A binder for this site must cover a surface of loops where exposed aromatic rings lie among small hydroxyl groups and charges of both signs. The chemical problem is to shield the rings from water without leaving polar neighbours short of partners. The target is a pentapeptide repeat family protein from a hydrothermal vent metagenome, possibly just one domain of it.

Target sequence: MANISISKLKAMLKEENRPHLLDTDLTGLDLSGMDFSGVTCVKANFSKTSLVRTKFEKAFLSGSNFSGADLNTADFSEATLEKVNFSKANLINATMSRANLTSAKFIQANLKEVSLTFANLTNADLRGADLNAVSFFGANLTGADLTQAKLNKTSFTKAKLDGVKGYKP

The starting design is a 68-residue minibinder with three helices: GEIERKIRRFIELYARARRIRRIIRGGGLSRRRERRLYRILREIQAEIDRLFEDVPDDEFDDIKRIVQ

Predicted starting complex, target first:
Amino acid sequence: MANISISKLKAMLKEENRPHLLDTDLTGLDLSGMDFSGVTCVKANFSKTSLVRTKFEKAFLSGSNFSGADLNTADFSEATLEKVNFSKANLINATMSRANLTSAKFIQANLKEVSLTFANLTNADLRGADLNAVSFFGANLTGADLTQAKLNKTSFTKAKLDGVKGYKP
Amino acid sequence: GEIERKIRRFIELYARARRIRRIIRGGGLSRRRERRLYRILREIQAEIDRLFEDVPDDEFDDIKRIVQ
């Protein structure tokens, strides 16, 4: 159960001094459509949270847990997402352009139609992910693991693929 | 030159894709209209891919720094 109410969270997000949501448990909340742009949510727990259409543009989210979350159409453009856990998350139609996803986990996540243009996915774990129609244009996939990923219509144009597992161009 | 034209075209295509994604994120679209917008996004991506297919990787790294 979450350790903060939605009304308190909304109040914090309206403050001019963007609040830090360190180690915050947000599990199970319906946060759909909320705007976390530029917010610091390091090591926050969003597991199994509803986050449909939620904005995380330029947010600082490293170490946070989104496992099993519904992130359909969420916007993580330019977010800092080092070591975040998106395993089993629904990311259909999300954008993660220019995001720092170094060492992020996407095990069995659904990434259909996601834009990862220019994203840093160095050492990311994409095992079993659905990457159908994903754009990795210009992305850094050095050391990423794509074993058993679904790759229909996936663009790897100009991606860095050194040490990638589970994909041979 | 030709590289400058490719950069300008990329910026146009990327901006168009970003506008389309904002429309989708705003919600309120029929399933049919949403599917059409995703088809257009894939067409934009295909054009971006073709735009740089003949550009060597080391030259593209320089372009990437310019457009980021």
């Amino acid at each position: 159960m979450a350790n903060i109410s939605i009304s308190k969270l909304k109040a914090m997000l309206k403050e001019e001094n963007r609040p830090h949501l360190l180690d915050t448990d947000l599990t199970g909340l319906d946060l759909s459509g909320m705007d976390f742009s530029g917010v610091t949510c390091v090591k926050a727990n969003f597991s199994k949270t509803s986050l449909v259409r939620t904005k995380f543009e330029k947010a600082f989210l490293s170490g946070s847990n989104f496992s099993g979350a519904d992130l359909n159409t969420a916007d993580f453009s330019e977010a800092t997402l080092e070591k975040v856990n998106f395993s089993k998350a629904n990311l259909i139609n999300a954008t993660m352009s220019r995001a720092n996803l170094t060492s992020a986990k996407f095990i069995q996540a659904n990434l259909k139609e996601v834009s990862l243009t220019f994203a840093n996915l160095t050492n990311a774990d994409l095992r079993g992910a659905d990457l159908n129609a994903v754009s990795f244009f210009g992305a850094n996939l050095t050391g990423a693991d794509l074993t058993q990923a679904k790759l229909n219509k996936t663009s790897f144009t100009k991606a860095k693929l050194d040490g990638v597992k589970g994909y041979k161009p | 030159g030709e590289i400058e034209r490719k950069i300008r075209r990329f910026i146009e295509l990327y901006a168009r894709a970003r506008r389309i994604r904002r429309i989708i994120r705003g919600g309120g679209l029929s399933r049919r209209r949403e599917r059409r917008l995703y088809r257009i996004l894939r067409e934009i991506q295909a054009e971006i891919d073709r735009l740089f297919e003949d550009v060597p990787d080391d030259e593209f790294d320089d372009i990437k720094r310019i457009v980021q």

All structures and binding effects here come from computation, not experiment. Each trial makes replacements in the parent, the best design so far, and is compared with it. Target residues are always identified as such; all others belong to the binder.

## Trial 1

What follows from combining p.Tyr14Asp, p.Tyr38Leu and p.Arg50Glu? In helix 1, Tyr14 hydrogen-bonds to target Arg98 and rests against it and target Thr117. In helix 2, Tyr38 hydrogen-bonds to target Asn93 and lies against it and target Glu113, while Arg50 has no lasting contact.

Result: The variant ranks better and becomes the parent. Asp14 forms a salt bridge with target Arg98, Leu38 touches target Asn93, and Glu50 stays free. The charge pair may help, but no replacement is tested alone.

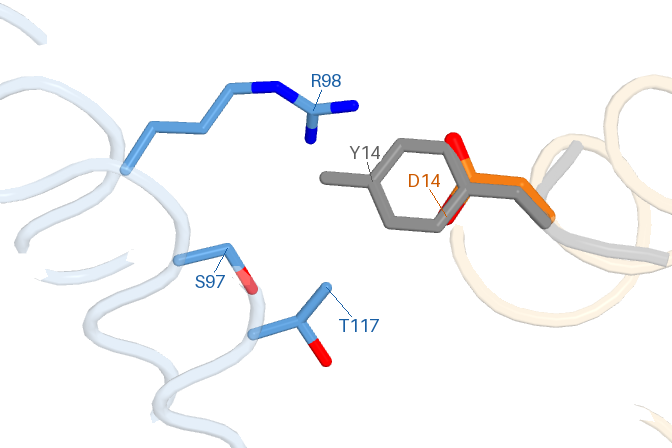
Close-up of p.Tyr14Asp with target Ser97, Arg98 and Thr117, showing the old side chain in gray, the new in orange and target residues in blue. Only one of the repeated predictions is pictured each time, with dashes for its possible hydrogen bonds; the description keeps to bonds found in a majority of the models.

## Trial 2

How does the design fare with p.Leu38Phe, p.Asp49Glu and p.Val67Leu? Leu38 touches target Asn93, and Asp49 in helix 2 hydrogen-bonds to target Ser155 and Thr157. In helix 3, Val67 meets target Phe118 and bonds through its backbone to target Arg98.

Result: It outperforms the parent in silico, and all three are kept. Phe38 and Leu67 preserve the earlier contacts. Glu49 adds a hydrogen bond to target Ser135 and packing against target Phe137. Its longer reach plausibly contributes, though the gain belongs to the set.

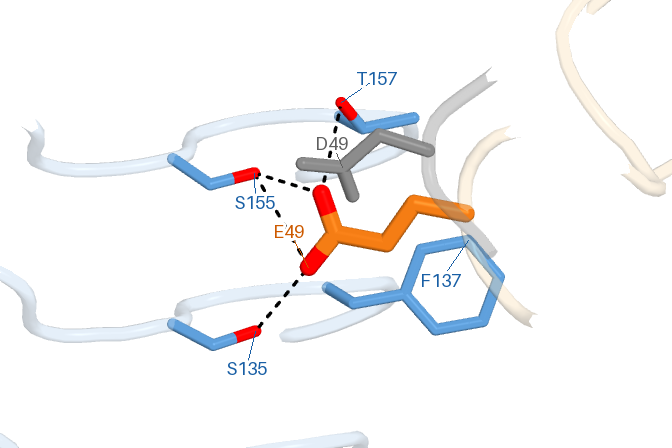
p.Asp49Glu with target Ser135, Phe137, Ser155 and Thr157.

## Trial 3

What do p.Phe52Tyr, p.Asp61Glu and p.Lys64Phe do together? Phe52 in helix 2 sits against target Phe137. In helix 3, Asp61 has no stable partner, while Lys64 lies along target Phe118 and Gly138 and hydrogen-bonds to the glycine's backbone.

Result: The variant ranks far worse. Tyr52 keeps its contact and Glu61 pairs with target Lys160, but Phe64 touches only target Phe118, which Phe60 no longer reaches. Losing the lysine's hydrogen bond and disturbing the ring packing may both matter.

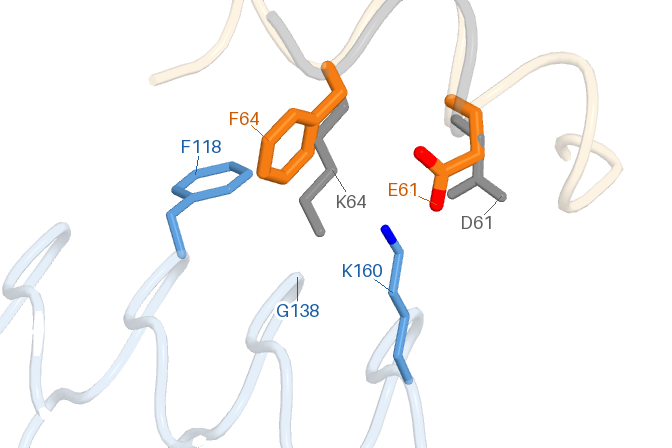
p.Lys64Phe and p.Asp61Glu with target Phe118, Gly138 and Lys160.

## Trial 4

What is the effect of p.Phe60Ile? Phe60, in helix 3, spans target Phe118, Phe137 and Lys158.

Result: This replacement is predicted to diminish binding greatly. Ile60 reaches only target Lys158; Glu49 also loses target Thr157, and Gln68 loses target Phe118. Isoleucine is hydrophobic too, but probably too short to bridge the two rings.

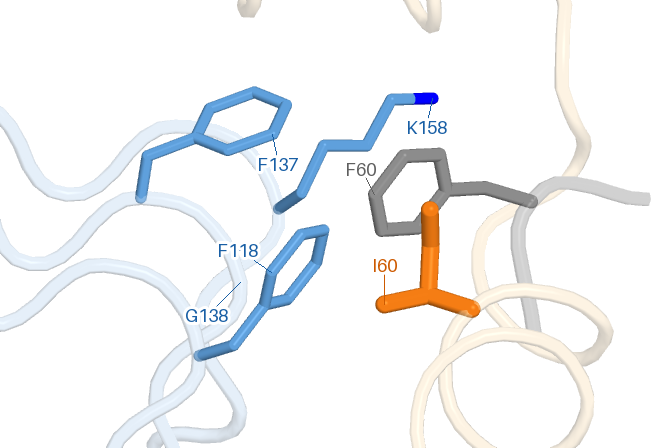
p.Phe60Ile with target Phe118, Phe137, Gly138 and Lys158.

## Trial 5

How do p.Arg18Gln, p.Ile48Tyr and p.Phe52Glu compare with the parent? Arg18 in helix 1 lies near the like charge of target Arg98. Ile48 and Phe52, a turn apart in helix 2, both cover target Phe137.

Result: The combination is far inferior by the score, and its placement on the target is too uncertain to read contacts. Putting a charge and a bulkier ring beside target Phe137 may spoil a hydrophobic patch.

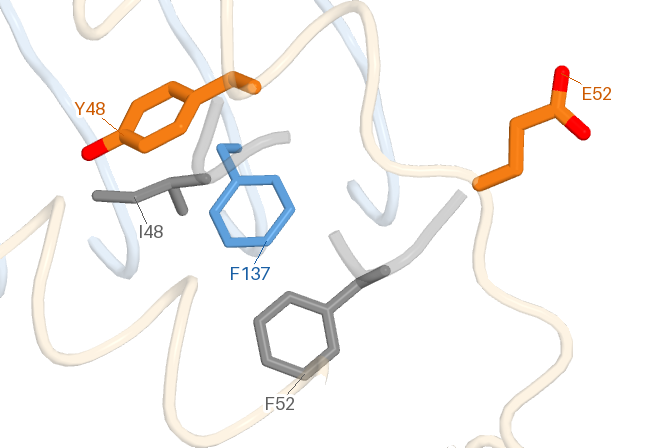
p.Phe52Glu and p.Ile48Tyr with target Phe137, the variant laid onto the parent's pose.

## Trial 6

What happens with p.Phe10Gly? Phe10 extends from helix 1 to meet target Phe118.

Result: The design underperforms in silico. Gly10 makes no lasting contact. The lost ring packing is a likely cause, and glycine may also loosen the helix.

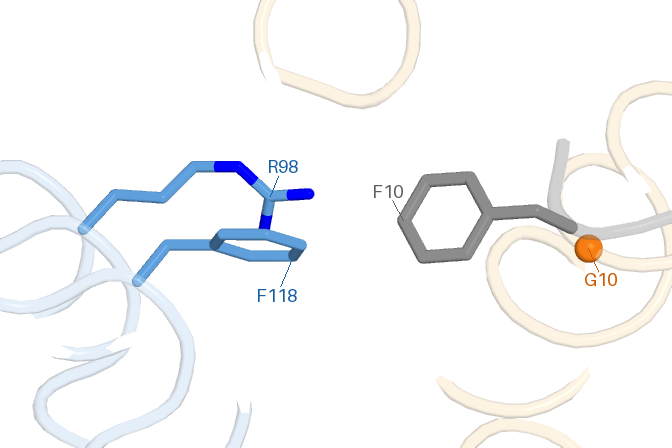
p.Phe10Gly with target Arg98 and Phe118.

## Trial 7

How does p.Arg25Asn affect the design? Arg25 in helix 1 forms salt bridges with target Glu57 and Asp75, but sits near the positive target Lys55.

Result: It is predicted to boost binding, and the variant becomes the parent. Asn25 hydrogen-bonds to the backbone of target Arg53 and Thr73. Elsewhere, Arg21 gains a bond to the backbone of target Asn93, Gln45 bonds to target Thr117, and Phe38 reaches target Thr73. A short neutral amide probably relieves repulsion and lets the helices settle, outweighing the lost salt bridges.

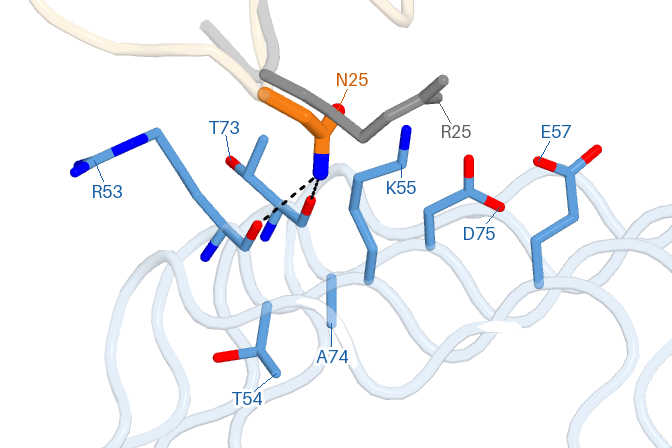
p.Arg25Asn with target Arg53, Lys55, Glu57, Thr73 and Asp75.

## Trial 8

Where does p.Glu49His rank? Glu49 hydrogen-bonds to target Ser135, Ser155 and Thr157, and lies against target Phe137.

Result: It ranks worse. His49 keeps both target serines and the target ring, but loses target Thr157. A rigid imidazole seems less able than a flexible carboxylate to serve all three hydroxyls.

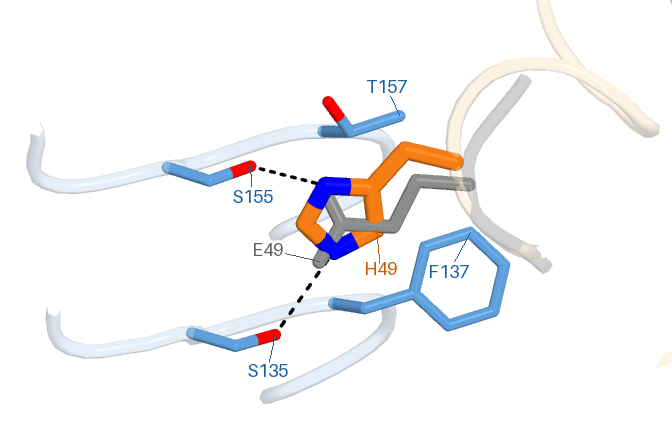
p.Glu49His with target Ser135, Phe137, Ser155 and Thr157.

## Trial 9

What comes of p.Arg18Phe, p.Phe60Ile and p.Gln68Asp? Arg18 now pairs with target Glu78 while staying near target Arg98. Phe60 spans target Phe118, Phe137 and Lys158, and the terminal Gln68 touches target Phe118.

Result: The set underperforms by a wide margin in silico. Phe18 only grazes target Glu57, Asp68 has no steady partner, and Ile60 again touches only target Lys158. Given trial 4, p.Phe60Ile could account for much of the drop.

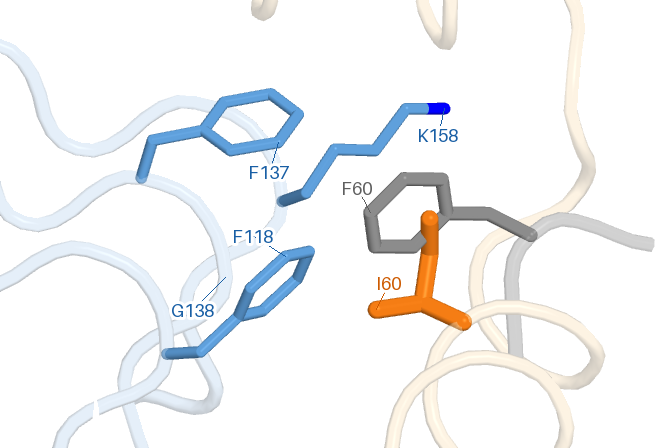
p.Phe60Ile with target Phe118, Phe137, Gly138 and Lys158.

## Trial 10

How does the binder respond to p.Phe10Lys, p.Arg18His and p.Glu49Ala? Phe10 rests on target Phe118, Arg18 pairs with target Glu78, and Glu49 bonds to three target hydroxyls.

Result: Predicted binding is greatly diminished. Lys10 merely brushes target Phe118 and Phe137, His18 loses contact, and Ala49 only touches target Thr157. The Asp14 salt bridge and Asn25 hydrogen bonds also vanish, so the damage cannot be assigned to one position.

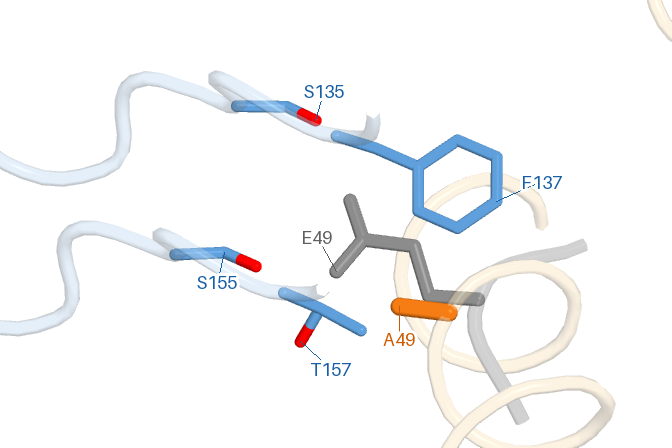
p.Glu49Ala with target Ser135, Phe137, Ser155 and Thr157.

## Trial 11

What results from p.Phe38Met, p.Asp57Gln and p.Leu67Phe? Phe38 covers target Thr73 and Asn93. In helix 3, Asp57 forms a salt bridge with target Lys158, and Leu67 contacts target Arg98 and Phe118.

Result: The variant is inferior by the score. Met38 trades target Thr73 for target Glu113, Gln57 touches target Lys158 without a charge pair, and Phe67 keeps the existing contacts. Gln45 loses its bond to target Thr117. The missing salt bridge and altered packing are both plausible costs.

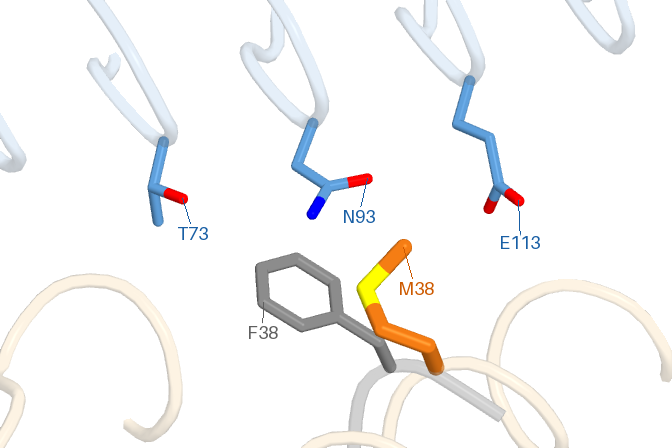
p.Phe38Met with target Thr73, Asn93 and Glu113.

## Trial 12

What does p.Glu49Leu do? Glu49 combines hydrogen bonds to target Ser135, Ser155 and Thr157 with packing against target Phe137.

Result: The design ranks far worse, and no reliable binding arrangement emerges. Leucine could in principle meet the ring, but would probably cover the hydroxyls without offering them a partner.

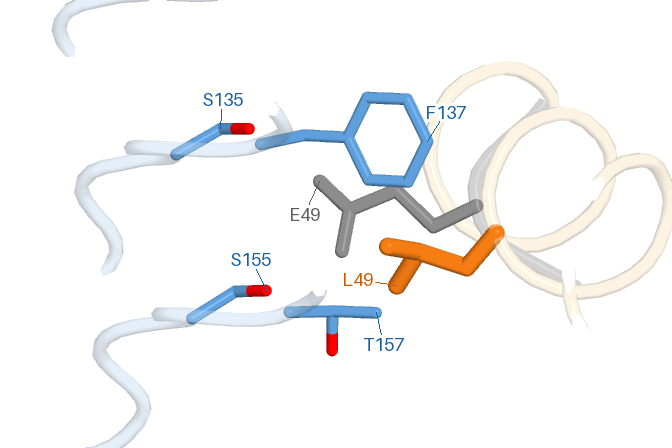
p.Glu49Leu with target Ser135, Phe137, Ser155 and Thr157.

## Trial 13

How does p.Asp61Glu fare alone? Asp61 makes only marginal contact with target Lys160.

Result: It ranks about level with the parent, which is retained. Glu61 also just grazes that lysine, so either acid seems acceptable here. This suggests that the drop in trial 3 owes more to the other two replacements.

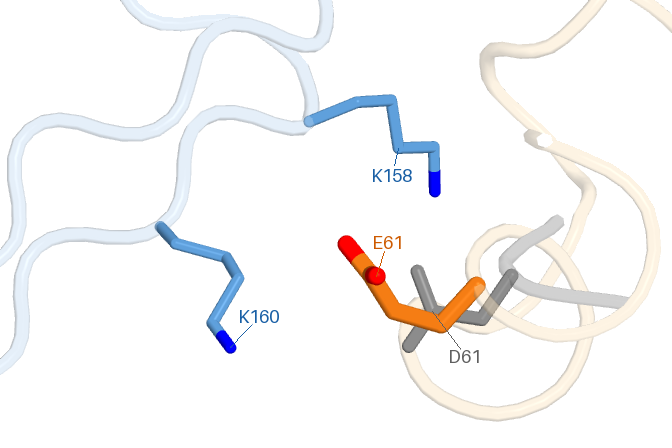
p.Asp61Glu with target Lys158 and Lys160.

## Trial 14

What is the outcome of p.Phe38Asp? The Phe38 ring lies across target Thr73 and Asn93.

Result: The variant is far inferior by the score. Asp38 finds no lasting contact and the binder shifts, separating Asp14 from target Arg98 and Arg21 from target Thr95. A short, charged side chain probably cannot replace the ring's broad packing surface.

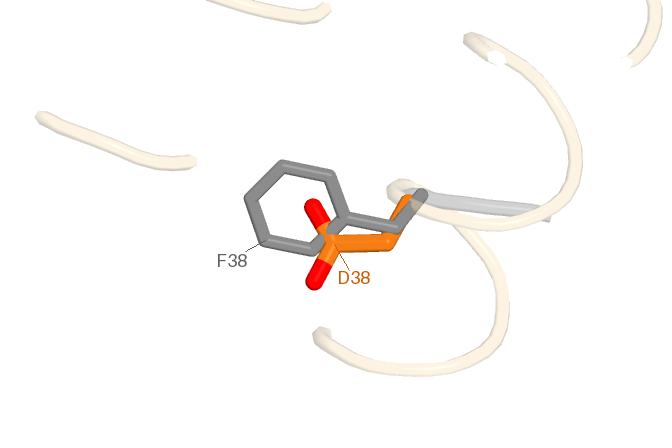
p.Phe38Asp, with the parent laid onto the new pose and no target residue near enough to draw.

## Trial 15

How do p.Arg21Asp, p.Phe38Tyr and p.Ile48Lys perform together? Arg21 in helix 1 bonds to the backbone of target Asn93 and rests on target Thr95. Phe38 covers target Thr73 and Asn93, and Ile48 meets target Phe137.

Result: They underperform in silico. Tyr38 gains a hydrogen bond to target Thr73, but Asp21 scarcely reaches target Thr95. Lys48 only skims target Phe137, and Phe52 loses that contact. These losses probably outweigh the new bond; the tyrosine's own effect is unresolved.

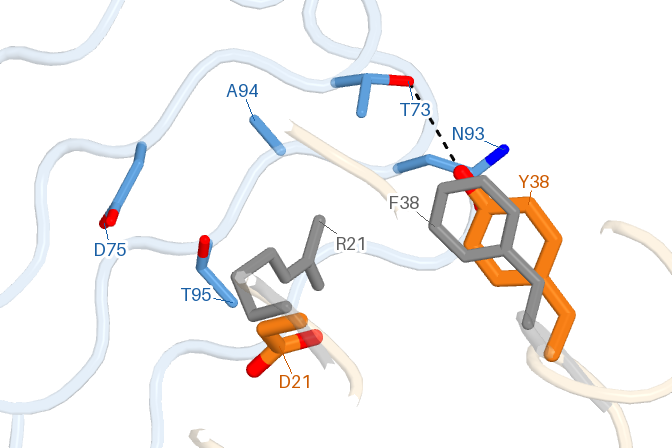
p.Phe38Tyr and p.Arg21Asp with target Thr73, Asp75, Asn93 and Thr95.

## Trial 16

What happens when p.Glu49Lys, p.Phe60Leu and p.Leu67Trp are combined? Glu49 bonds to the three target hydroxyls, Phe60 bridges target Phe118 and Phe137, and Leu67 contacts target Phe118 and Arg98.

Result: The combination ranks far worse and has no dependable modelled position. Earlier single replacements make the loss of Glu49 and Phe60 likely causes, leaving the effect of Trp67 unknown.

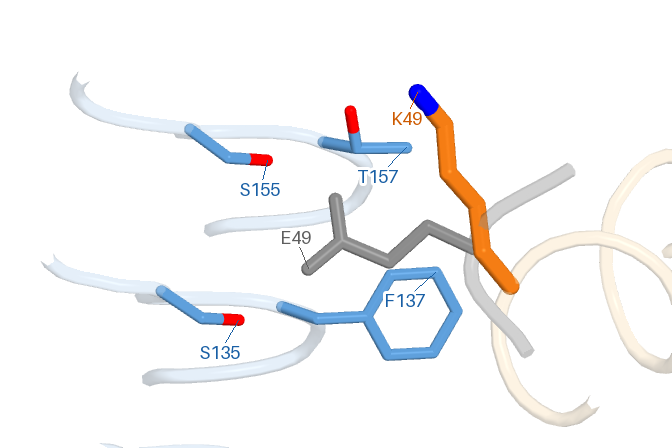
p.Glu49Lys with target Ser135, Phe137, Ser155 and Thr157.

## Trial 17

What difference does p.Ile24His make? Ile24, in helix 1, lightly brushes target Arg53 and Thr73.

Result: It is predicted to diminish binding sharply. His24 presses against both target residues, but Asn25 loses its hydrogen bonds to their backbone, and Glu49 loses its bond to target Thr157. The ring may crowd its neighbour out, exchanging well-placed bonds for less useful contact.

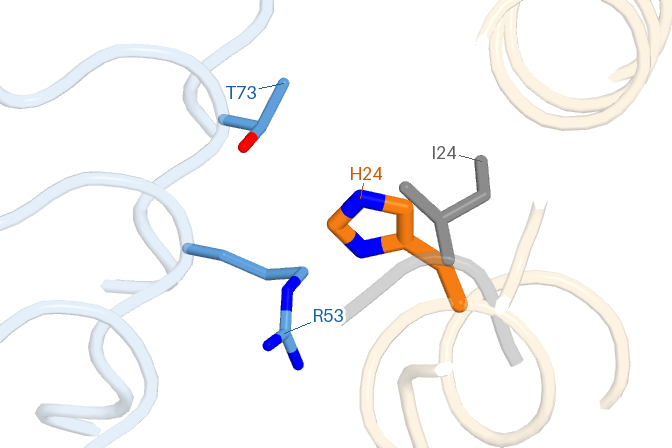
p.Ile24His with target Arg53 and Thr73.

## Trial 18

Where do p.Ile24Asp, p.Gln45Ser and p.Gln68Trp leave the design? Ile24 skims target Arg53 and Thr73, Gln45 in helix 2 hydrogen-bonds to target Thr117 and Ser135, and Gln68 touches target Phe118.

Result: The variant ranks far worse. Trp68 spreads over target Phe118, Ala139, Asn140 and Lys160 and bonds to the backbone of target Gly138. However, Asp24 and Ser45 have no steady contacts, the binder shifts, and the Asp14 salt bridge breaks. Extra contact at the terminus apparently cannot compensate.

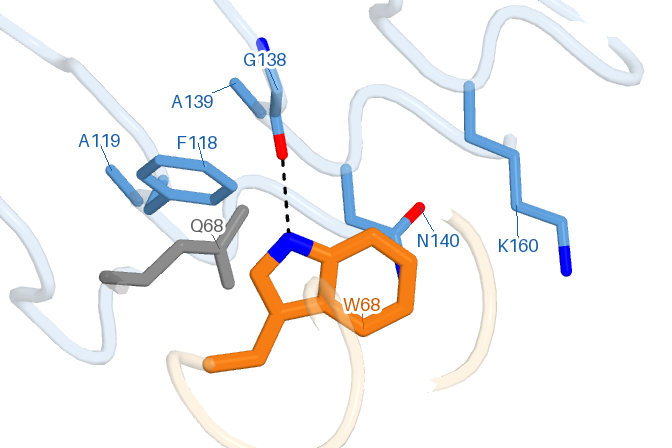
p.Gln68Trp with target Phe118, Gly138, Ala139, Asn140 and Lys160, the parent laid onto the new pose.

## Trial 19

What do p.Phe38Met, p.Ile48Val and p.Glu49Arg produce? Phe38 covers target Thr73 and Asn93, Ile48 meets target Phe137, and Glu49 bonds to target Ser135, Ser155 and Thr157.

Result: By the score, the set is far inferior, and its placement is unresolved. Arginine cannot accept hydrogen bonds through its side chain as glutamate does, a likely cost, although reduced packing at 38 and 48 may contribute.

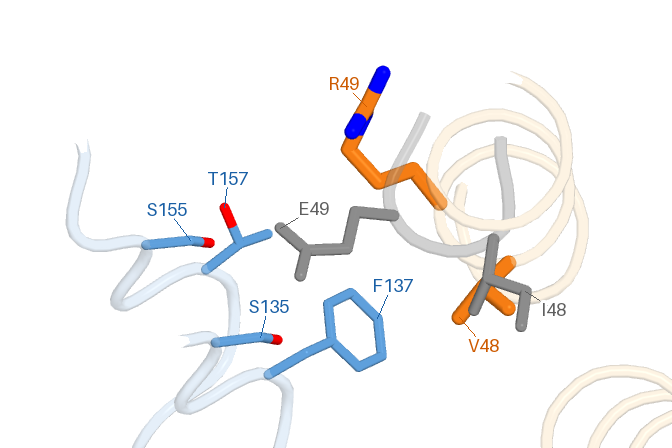
p.Glu49Arg and p.Ile48Val with target Ser135, Phe137, Ser155 and Thr157.

## What the predictions favor

The best design comes from trial 7 and carries p.Tyr14Asp, p.Arg25Asn, p.Tyr38Phe, p.Asp49Glu, p.Arg50Glu and p.Val67Leu. It ranks far better than the start, with a confidently predicted interface.

Final sequence: GEIERKIRRFIELDARARRIRRIINGGGLSRRRERRLFRILREIQAEIEELFEDVPDDEFDDIKRILQ

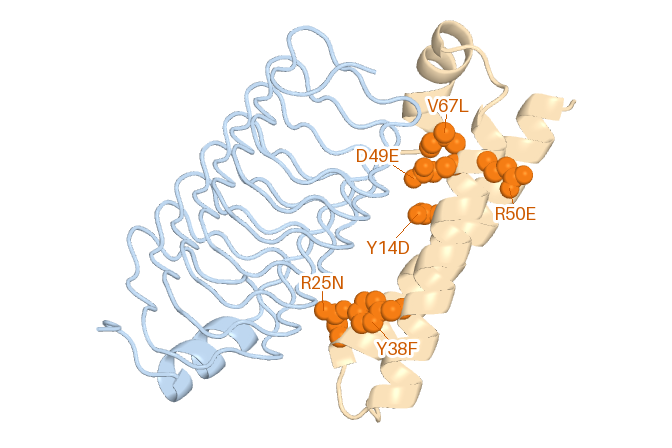
The final complex, with the target pale blue, the binder pale orange and side chains that differ from the start as orange spheres.

The predictions favor hydrophobic cover for target Phe118 and Phe137. Single replacements support aromatic rings at 60 and 10, while Ile48, Phe52 and Leu67 complete the patch. Beside it, glutamate at 49 suits the hydroxyls of target Ser135, Ser155 and Thr157. Toward the other end, the models favor a large, uncharged side chain such as phenylalanine at 38, and a short amide at 25 for the target backbone.

Asp14 and Asp57 pair with target Arg98 and Lys158, and Arg21, Gln45 and Lys64 supply hydrogen bonds, but these are changed only in combinations, so their individual worth is less certain. Either acid serves at 61.

The predictions argue against removing the rings at 10 and 60, putting aspartate at 38, placing histidine at 24, or exchanging the carboxylate at 49 for a nonpolar or basic group. An added contact is a poor bargain in these models when established packing and hydrogen bonds are lost with it.